Student: The target is UPF0147 protein EF806_02545 from Euryarchaeota: MMSTKEETIRECVDIIEKIIADASVPKNIRRVVGEVRSNILDESKDIPMRATMAISLLEEISSDSNMPLPTRTKIWEVISLLETISVD

The starting nanobody, numbered sequentially, is: EVQLVESGGGLVQAGGSLRLSCAASGFISSKYSSYWYRQAPGKEREWVAAILIGGTTKYADSVKGRFTISRDNSKNTVYLQMNSLKPEDTAVYYCNVLAILESGRGEHYWGQGTQVTVSS

Predicted complex (target, then binder):
């Protein structure tokens, strides 16, 4: 069974929620990740659009020197997953 | 099973250049992103560079303009060209590959690292 774009969205949300719940993550990063969650779940837009917008937001914090390493690897995973569904 | 092998490290004088390679043995999904991290003695591992699935590259501020990440998908190999090396670049460099599986899950692979030593 091939994965669907909806399954990829669920995986992204699962990872994002772990970042948001982690108190060691700086507040500015948690705020951006919360905005990403809202964007990914916005059913008024199609999935490639949600993915493209979410990637743009994540790229803004991707070089943040204050990001803990476990959080950084999760951010890269979310970006990579979103890349797979940002195209039709 | 995928194994990553870094190579190209060594001793170099400040101002010099090195090219690191990270070769994958085994099958990697056609959709993967790759990263370089480094860890200096007594410090935490830090991110250095990324090449995303679509080919976009990103760099830590400390290496921007001096390092270039690239990839050759036909060889399943990722490179890090390091120019204008400084003593503070001394570290073990680690390759990390994130493959996106058909299930939609990501799978991380790590190499064992290659030492880069930059003498003043």
């Amino acid at each position: 069974m091939m994965s669907t774009k909806e399954e990829t969205i669920r995986e992204c949300v699962d990872i994002i929620e772990k970042i948001i719940a982690d108190a060691s993550v700086p507040k500015n990063i948690r705020r951006v990740v919360g905005e990403v969650r809202s964007n990914i779940l916005d059913e008024s837009k199609d999935i490639p659009m949600r993915a493209t917008m979410a990637i743009s937001l994540l790229e803004e914090i991707s070089s943040d020197s204050n990001m803990p390493l476990p959080t950084r690897t999760k951010i890269w995973e979310v970006i990579s997953l979103l890349e797979t569904i940002s195209v039709d | 099973e995928v194994q990553l092998v870094e190579s190209g490290g060594g001793l170099v004088q400040a101002g010099g250049s090195l090219r690191l390679s990270c070769a994958a043995s085994g099958f990697i999904s056609s959709k993967y992103s790759s990263y370089w991290y480094r860890q200096a003695p007594g410090k935490e591992r830090e991110w250095v560079a990324a090449i995303l699935i679509g080919g976009t590259t990103k760099y830590a501020d400390s290496v921007k303009g001096r390092f270039t990440i690239s990839r050759d998908n036909s060889k399943n190999t990722v490179y890090l060209q390091m120019n204008s090396l400084k003593p503070e670049d001394t570290a073990v460099y680690y390759c990390n590959v994130l493959a996106i599986l058909e299930s939609g899950r990501g799978e991380h692979y790590w190499g064992q690292g290659t030492q880069v030593t930059v003498s003043s």

Tutor: Every structure and binding effect here is inferred by computation, not observed.

Student: The binder's Tyr59 grazes the target's Ser63, Ile100 rests on Ser80, Leu81 and Thr84, and Gly104 skims Thr8, Glu11 and Leu81. What verdict would you give Y59K+I100R+G104F?

Tutor: Unfavourable; predicted binding goes down. Phe104 lies against the target's Thr4, Glu7, Thr8 and Glu11, while Lys59 has no stable partner. Arg100 hydrogen-bonds to the target's Ser80, but the binder's Ser33 and Tyr35 stop doing so, perhaps a poor trade.

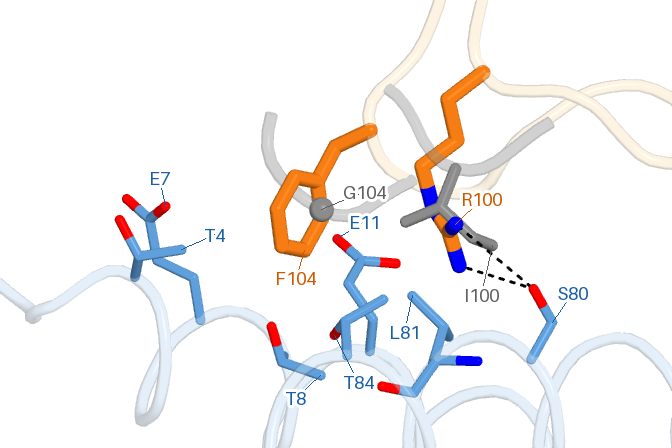
G104F and I100R near the target's Glu11 and Ser80, with old side chains gray, new ones orange and target residues blue. Each close-up shows one of several predicted models, with close polar atoms joined by dashes; only those that persist from model to model count as bonds in the text.

Student: In CDR2, Leu52 sits against the target's Trp76 and Ile79, and Tyr59 grazes Ser63. Say we engineer in L52Y+Y59W. Gain, loss or no real change?

Tutor: A large predicted loss, with no reliable binding pose. Either larger aromatic might crowd the interface.

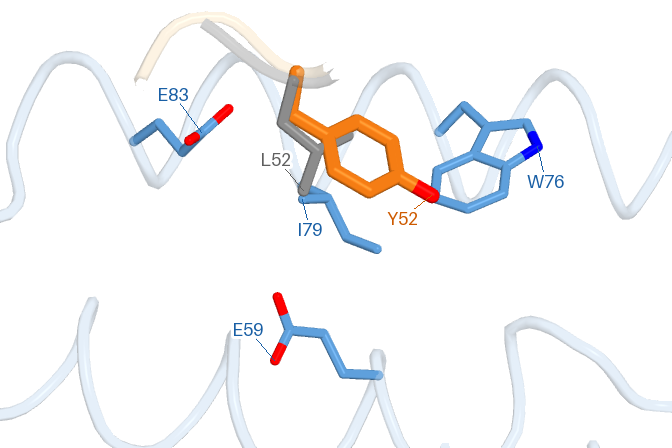
L52Y near the target's Trp76 and Ile79.

Student: Gly54 bonds through its backbone to the target's Glu83, while Lys58 touches Trp76 and forms a salt bridge with Glu59. Is binding preserved with G54Q+K58H?

Tutor: Preserved and improved in the prediction, so this becomes the parent sequence. Gln54 keeps the backbone bond, lies along the target's Glu83, and hydrogen-bonds to that residue's backbone and to Ser86. His58 still touches Trp76 and Glu59, with a hydrogen bond replacing the salt bridge. Glutamine's reach plausibly helps, though neither substitution is isolated.

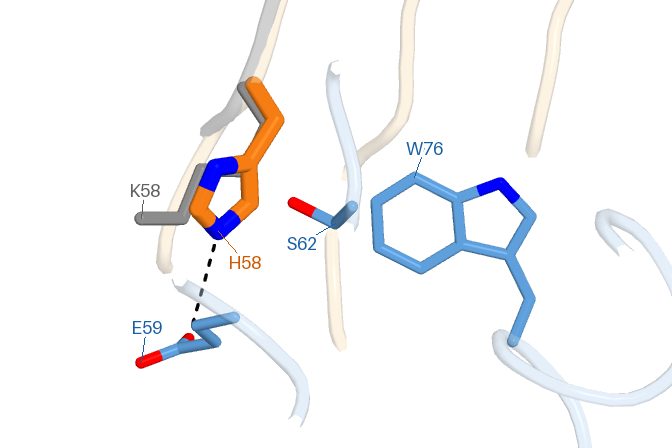
K58H near the target's Glu59, Ser62 and Trp76.

Student: Leu98 in CDR3 leans on the target's Glu77. Would L98K disrupt binding?

Tutor: Yes, severely: the prediction finds no dependable pose. Lysine looks like a natural partner for glutamate, but burying its charge may cost more than the pairing repays.

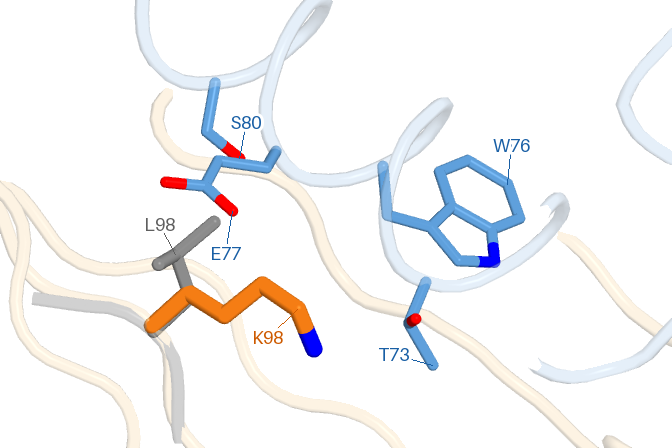
L98K near the target's Trp76 and Glu77.

Student: Gln54 holds the target's Glu83 and Ser86, His58 meets Glu59 and Trp76, and Leu98 touches Glu77. What is your verdict on Q54G+H58K+L98R?

Tutor: Very unfavourable; predicted binding falls and the pose is uncertain. This is just the starting sequence plus Arg98, and the start has a defined interface, so suspicion falls on arginine.

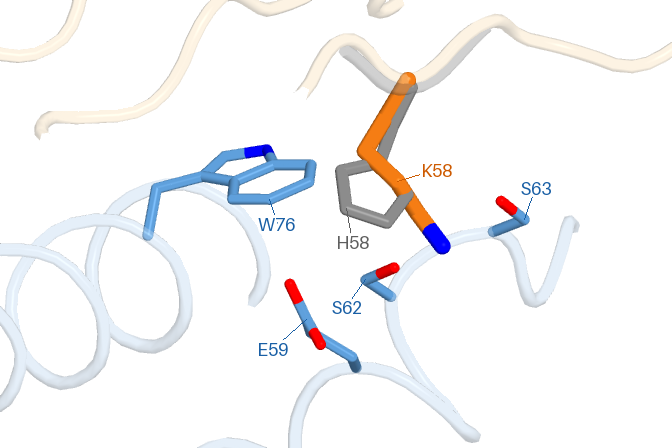
H58K near the target's Glu59 and Trp76.

Student: Say we try L52I, where leucine touches the target's Trp76 and Ile79. Gain or loss?

Tutor: A large predicted loss. Ile52 keeps those partners and adds Glu83, while the binder's Trp47 leaves the target's Ser63. These contacts hardly explain the drop; branching next to the backbone may fit badly here.

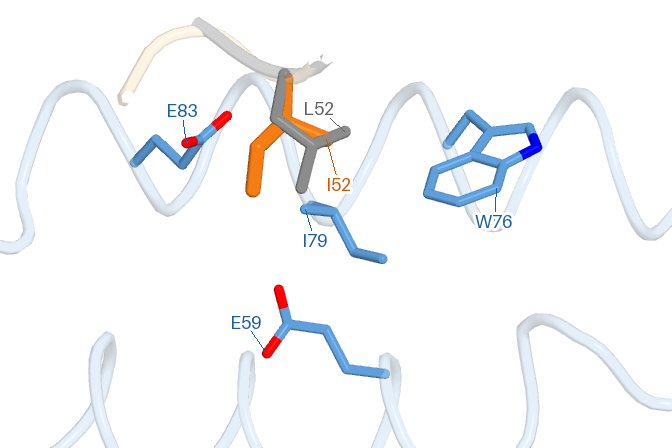
L52I near the target's Trp76, Ile79 and Glu83.

Student: Lys31 in CDR1 rests on the target's Thr84, and Gln54 holds Glu83 and Ser86. Does binding survive K31I+Q54G?

Tutor: It is predicted to be reduced. Neither new residue keeps a stable contact, and the binder shifts. Its Ser33 switches from the target's Ser80 to Glu83, Tyr35 loses its hydrogen bond to Ser80, and Tyr37 leaves Leu69. The replaced side chains may help hold the binder in register.

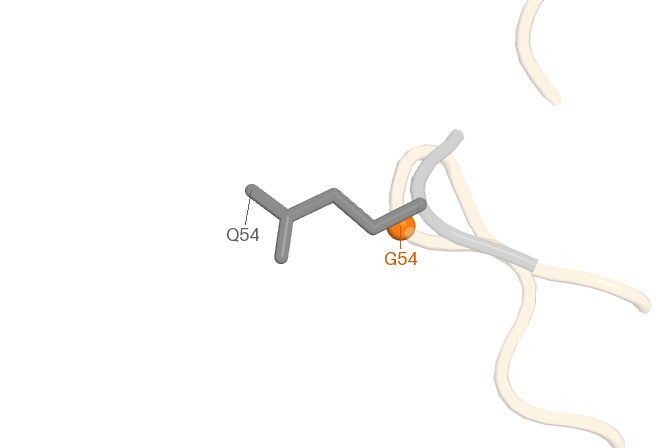
The Q54G site, with no target residue close enough to draw.

Student: Gly106 in CDR3 only brushes the target's Glu77 and Leu81. Would G106L disrupt binding?

Tutor: No, it enhances predicted binding and joins the parent sequence. Leu106 settles against both residues, although the binder's Ile100 lets go of Thr84. Leucine probably fills space that glycine leaves empty, covering the target's Leu81 and the nonpolar stem of Glu77.

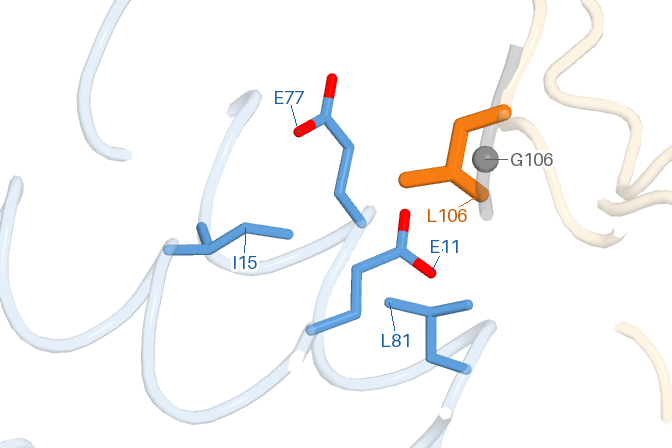
G106L near the target's Glu77 and Leu81.

Student: Lys31 now just grazes the target's Thr84. What verdict for K31I alone?

Tutor: Strongly unfavourable in the prediction, with no trustworthy pose. So light a contact doesn't explain that. Perhaps a flexible, polar side chain suits this loop better than a branched, greasy one.

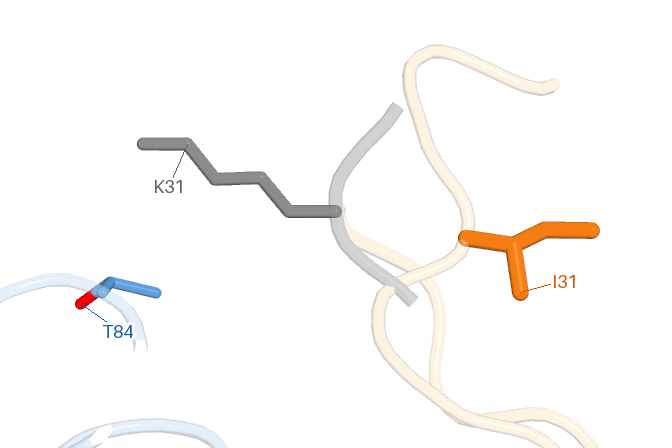
K31I near the target's Thr84.

Student: Glu102 in CDR3 has no lasting contact with the target. Say we introduce E102N. Any change?

Tutor: No real change is predicted, and the parent sequence stays. Asn102 finds no partner either, so this position probably faces solvent.

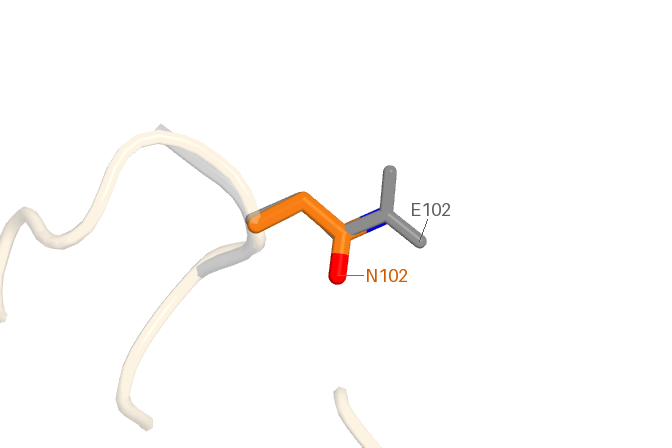
E102N, with no target residue close enough to draw.

Student: In this parent sequence, Leu52 touches the target's Trp76, Ile79 and Glu83, Ile100 touches Ser80 and Leu81, and Leu106 touches Glu77 and Leu81. Is binding preserved with L52M+I100V+L106M?

Tutor: Preserved and improved, by prediction, and all three carry forward. Met52 covers the target's Trp76 and Ile79, Val100 sits on Ser80 and Thr84, and Met106 keeps Glu77 and Leu81. The binder's His58 moves its hydrogen bond from Glu59 to Ser62, and Ser103 gains one to Glu7. Flexible methionines and a smaller valine may fit more snugly, but the credit can't be divided.

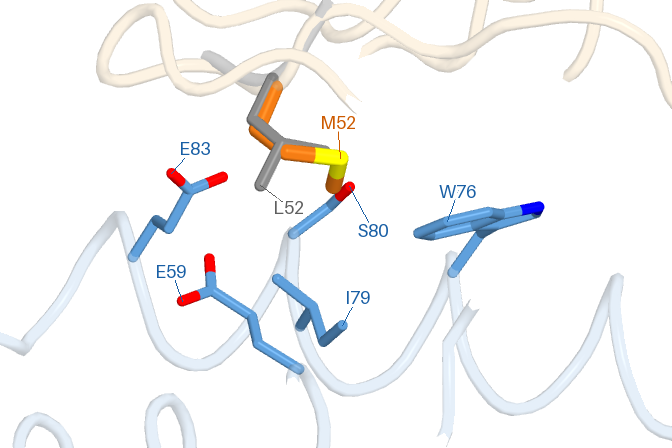
L52M near the target's Trp76 and Ile79.

Student: Ser33 hydrogen-bonds to the target's Ser80, Leu98 touches Glu77, and Met106 covers Glu77 and Leu81. Would S33A+L98K+M106G disrupt binding?

Tutor: Yes, predicted binding is badly disrupted, with no credible pose. Lys98 is harmful alone in an earlier step, and removing a hydroxyl and the methionine's packing may add to the damage.

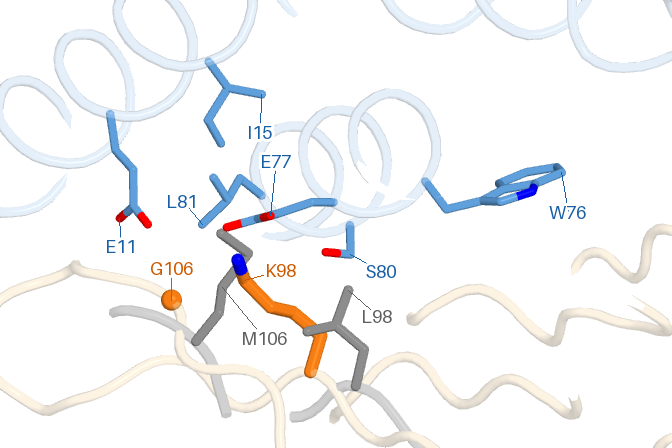
L98K and M106G near the target's Glu77 and Leu81.

Student: Ser33, Gln54 and Ser103 hydrogen-bond to the target's Ser80, to Glu83 and Ser86, and to Glu7, respectively. Your verdict on S33D+Q54E+S103A?

Tutor: Very unfavourable; the prediction settles on no pose. The new negative charges plausibly repel the target's Glu83, and alanine lacks the hydroxyl for Glu7.

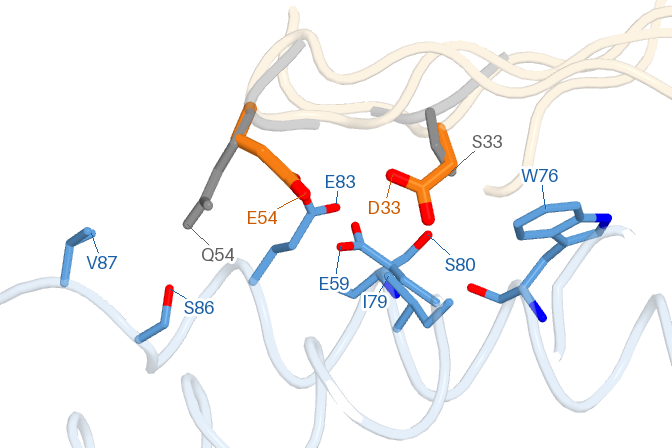
Q54E and S33D near the target's Ser80, Glu83 and Ser86.

Student: Lys31 touches the target's Thr84, Ser33 and Tyr35 hydrogen-bond to Ser80, and Tyr35 also lies against Trp76. Say we make K31I+S33L+Y35S. Gain or loss?

Tutor: A heavy predicted loss, without a reliable pose. Ile31 might suffice to explain it, but leucine also lacks serine's hydroxyl, and Ser35 is probably too short to replace tyrosine.

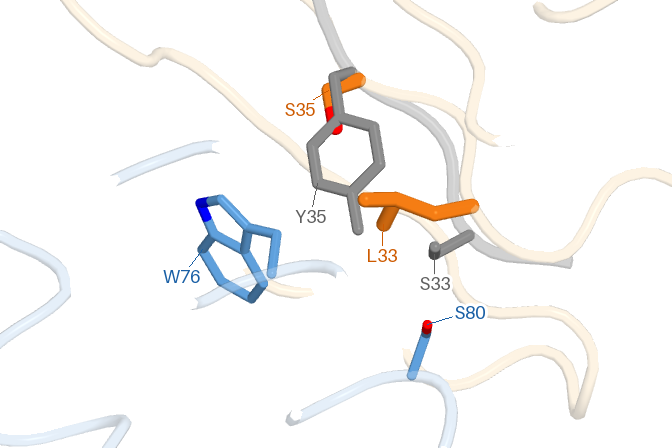
S33L and Y35S near the target's Trp76 and Ser80.

Student: Tyr35 meets the target's Trp76 and Ser80, Gln54 holds Glu83 and Ser86, and Leu98 touches Glu77. Is binding preserved with Y35W+Q54H+L98Y?

Tutor: No, it is predicted to be sharply reduced. Trp35 keeps the target's Trp76 but loses the bond to Ser80. His54 stays on Glu83 without glutamine's side-chain hydrogen bonds, and Tyr98 touches Glu77 and Ser80. The larger rings apparently don't make up for the lost polar contacts.

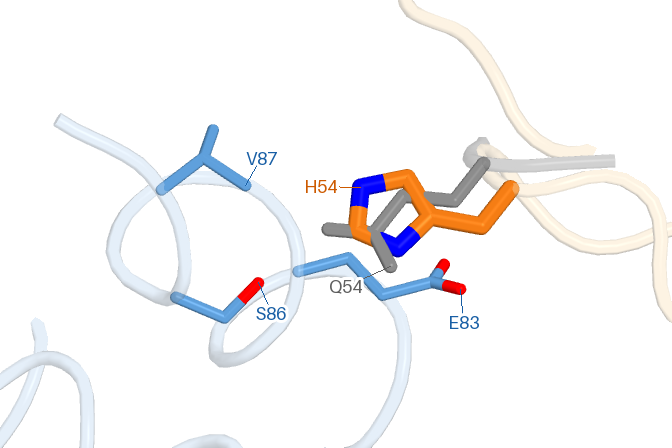
Q54H near the target's Glu83 and Ser86.

Student: Would L98R alone disrupt binding, replacing the leucine against the target's Glu77?

Tutor: Yes, greatly, and the predicted pose is unreliable. As with lysine, the likely problem is a long, charged side chain in a confined spot.

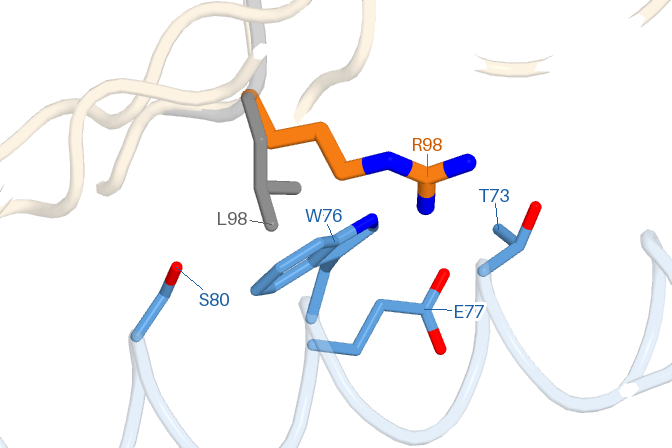
L98R near the target's Trp76 and Glu77.

Student: Which design comes out best?

Tutor: The one carrying L52M+G54Q+K58H+I100V+G106M, with a confidently modelled interface and far better predicted binding than the start: EVQLVESGGGLVQAGGSLRLSCAASGFISSKYSSYWYRQAPGKEREWVAAIMIQGTTHYADSVKGRFTISRDNSKNTVYLQMNSLKPEDTAVYYCNVLAVLESGRMEHYWGQGTQVTVSS

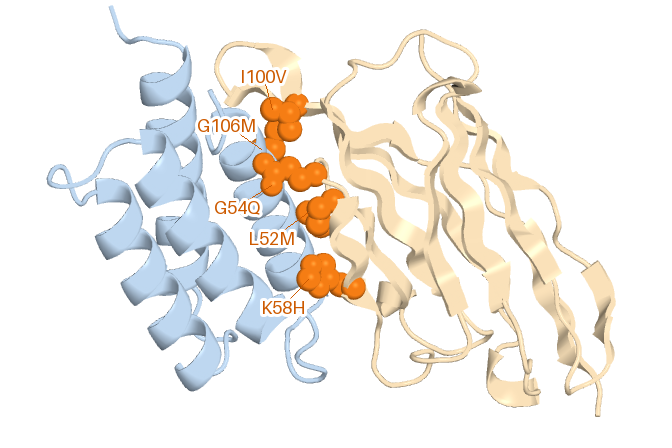
The whole final complex, target pale blue and binder pale orange, with side chains that differ from the start as orange spheres.

Student: So what does this target want from a binder?

Tutor: The predictions favour close, mostly nonpolar cover for its helix from Trp76 to Thr84. The binder's Tyr35, Trp47, Ala50, Met52 and His58 surround the target's Trp76, while framework Tyr37 and Arg45 cover Leu69. Leucine suits binder position 98, methionine or leucine suits 52 and 106, and valine fits at 100.

They also favour uncharged hydrogen-bonding groups: the binder's Ser33 and Tyr35 for the target's Ser80, Gln54 for Glu83 and Ser86, and His58 for Ser62. Keep the binder's Lys31, while position 102 seems tolerant. Avoid positive charge at 98 and isoleucine at 31 or 52. On weaker evidence from combined substitutions, avoid acids at 33 and 54 and larger rings at 35, 52 and 98.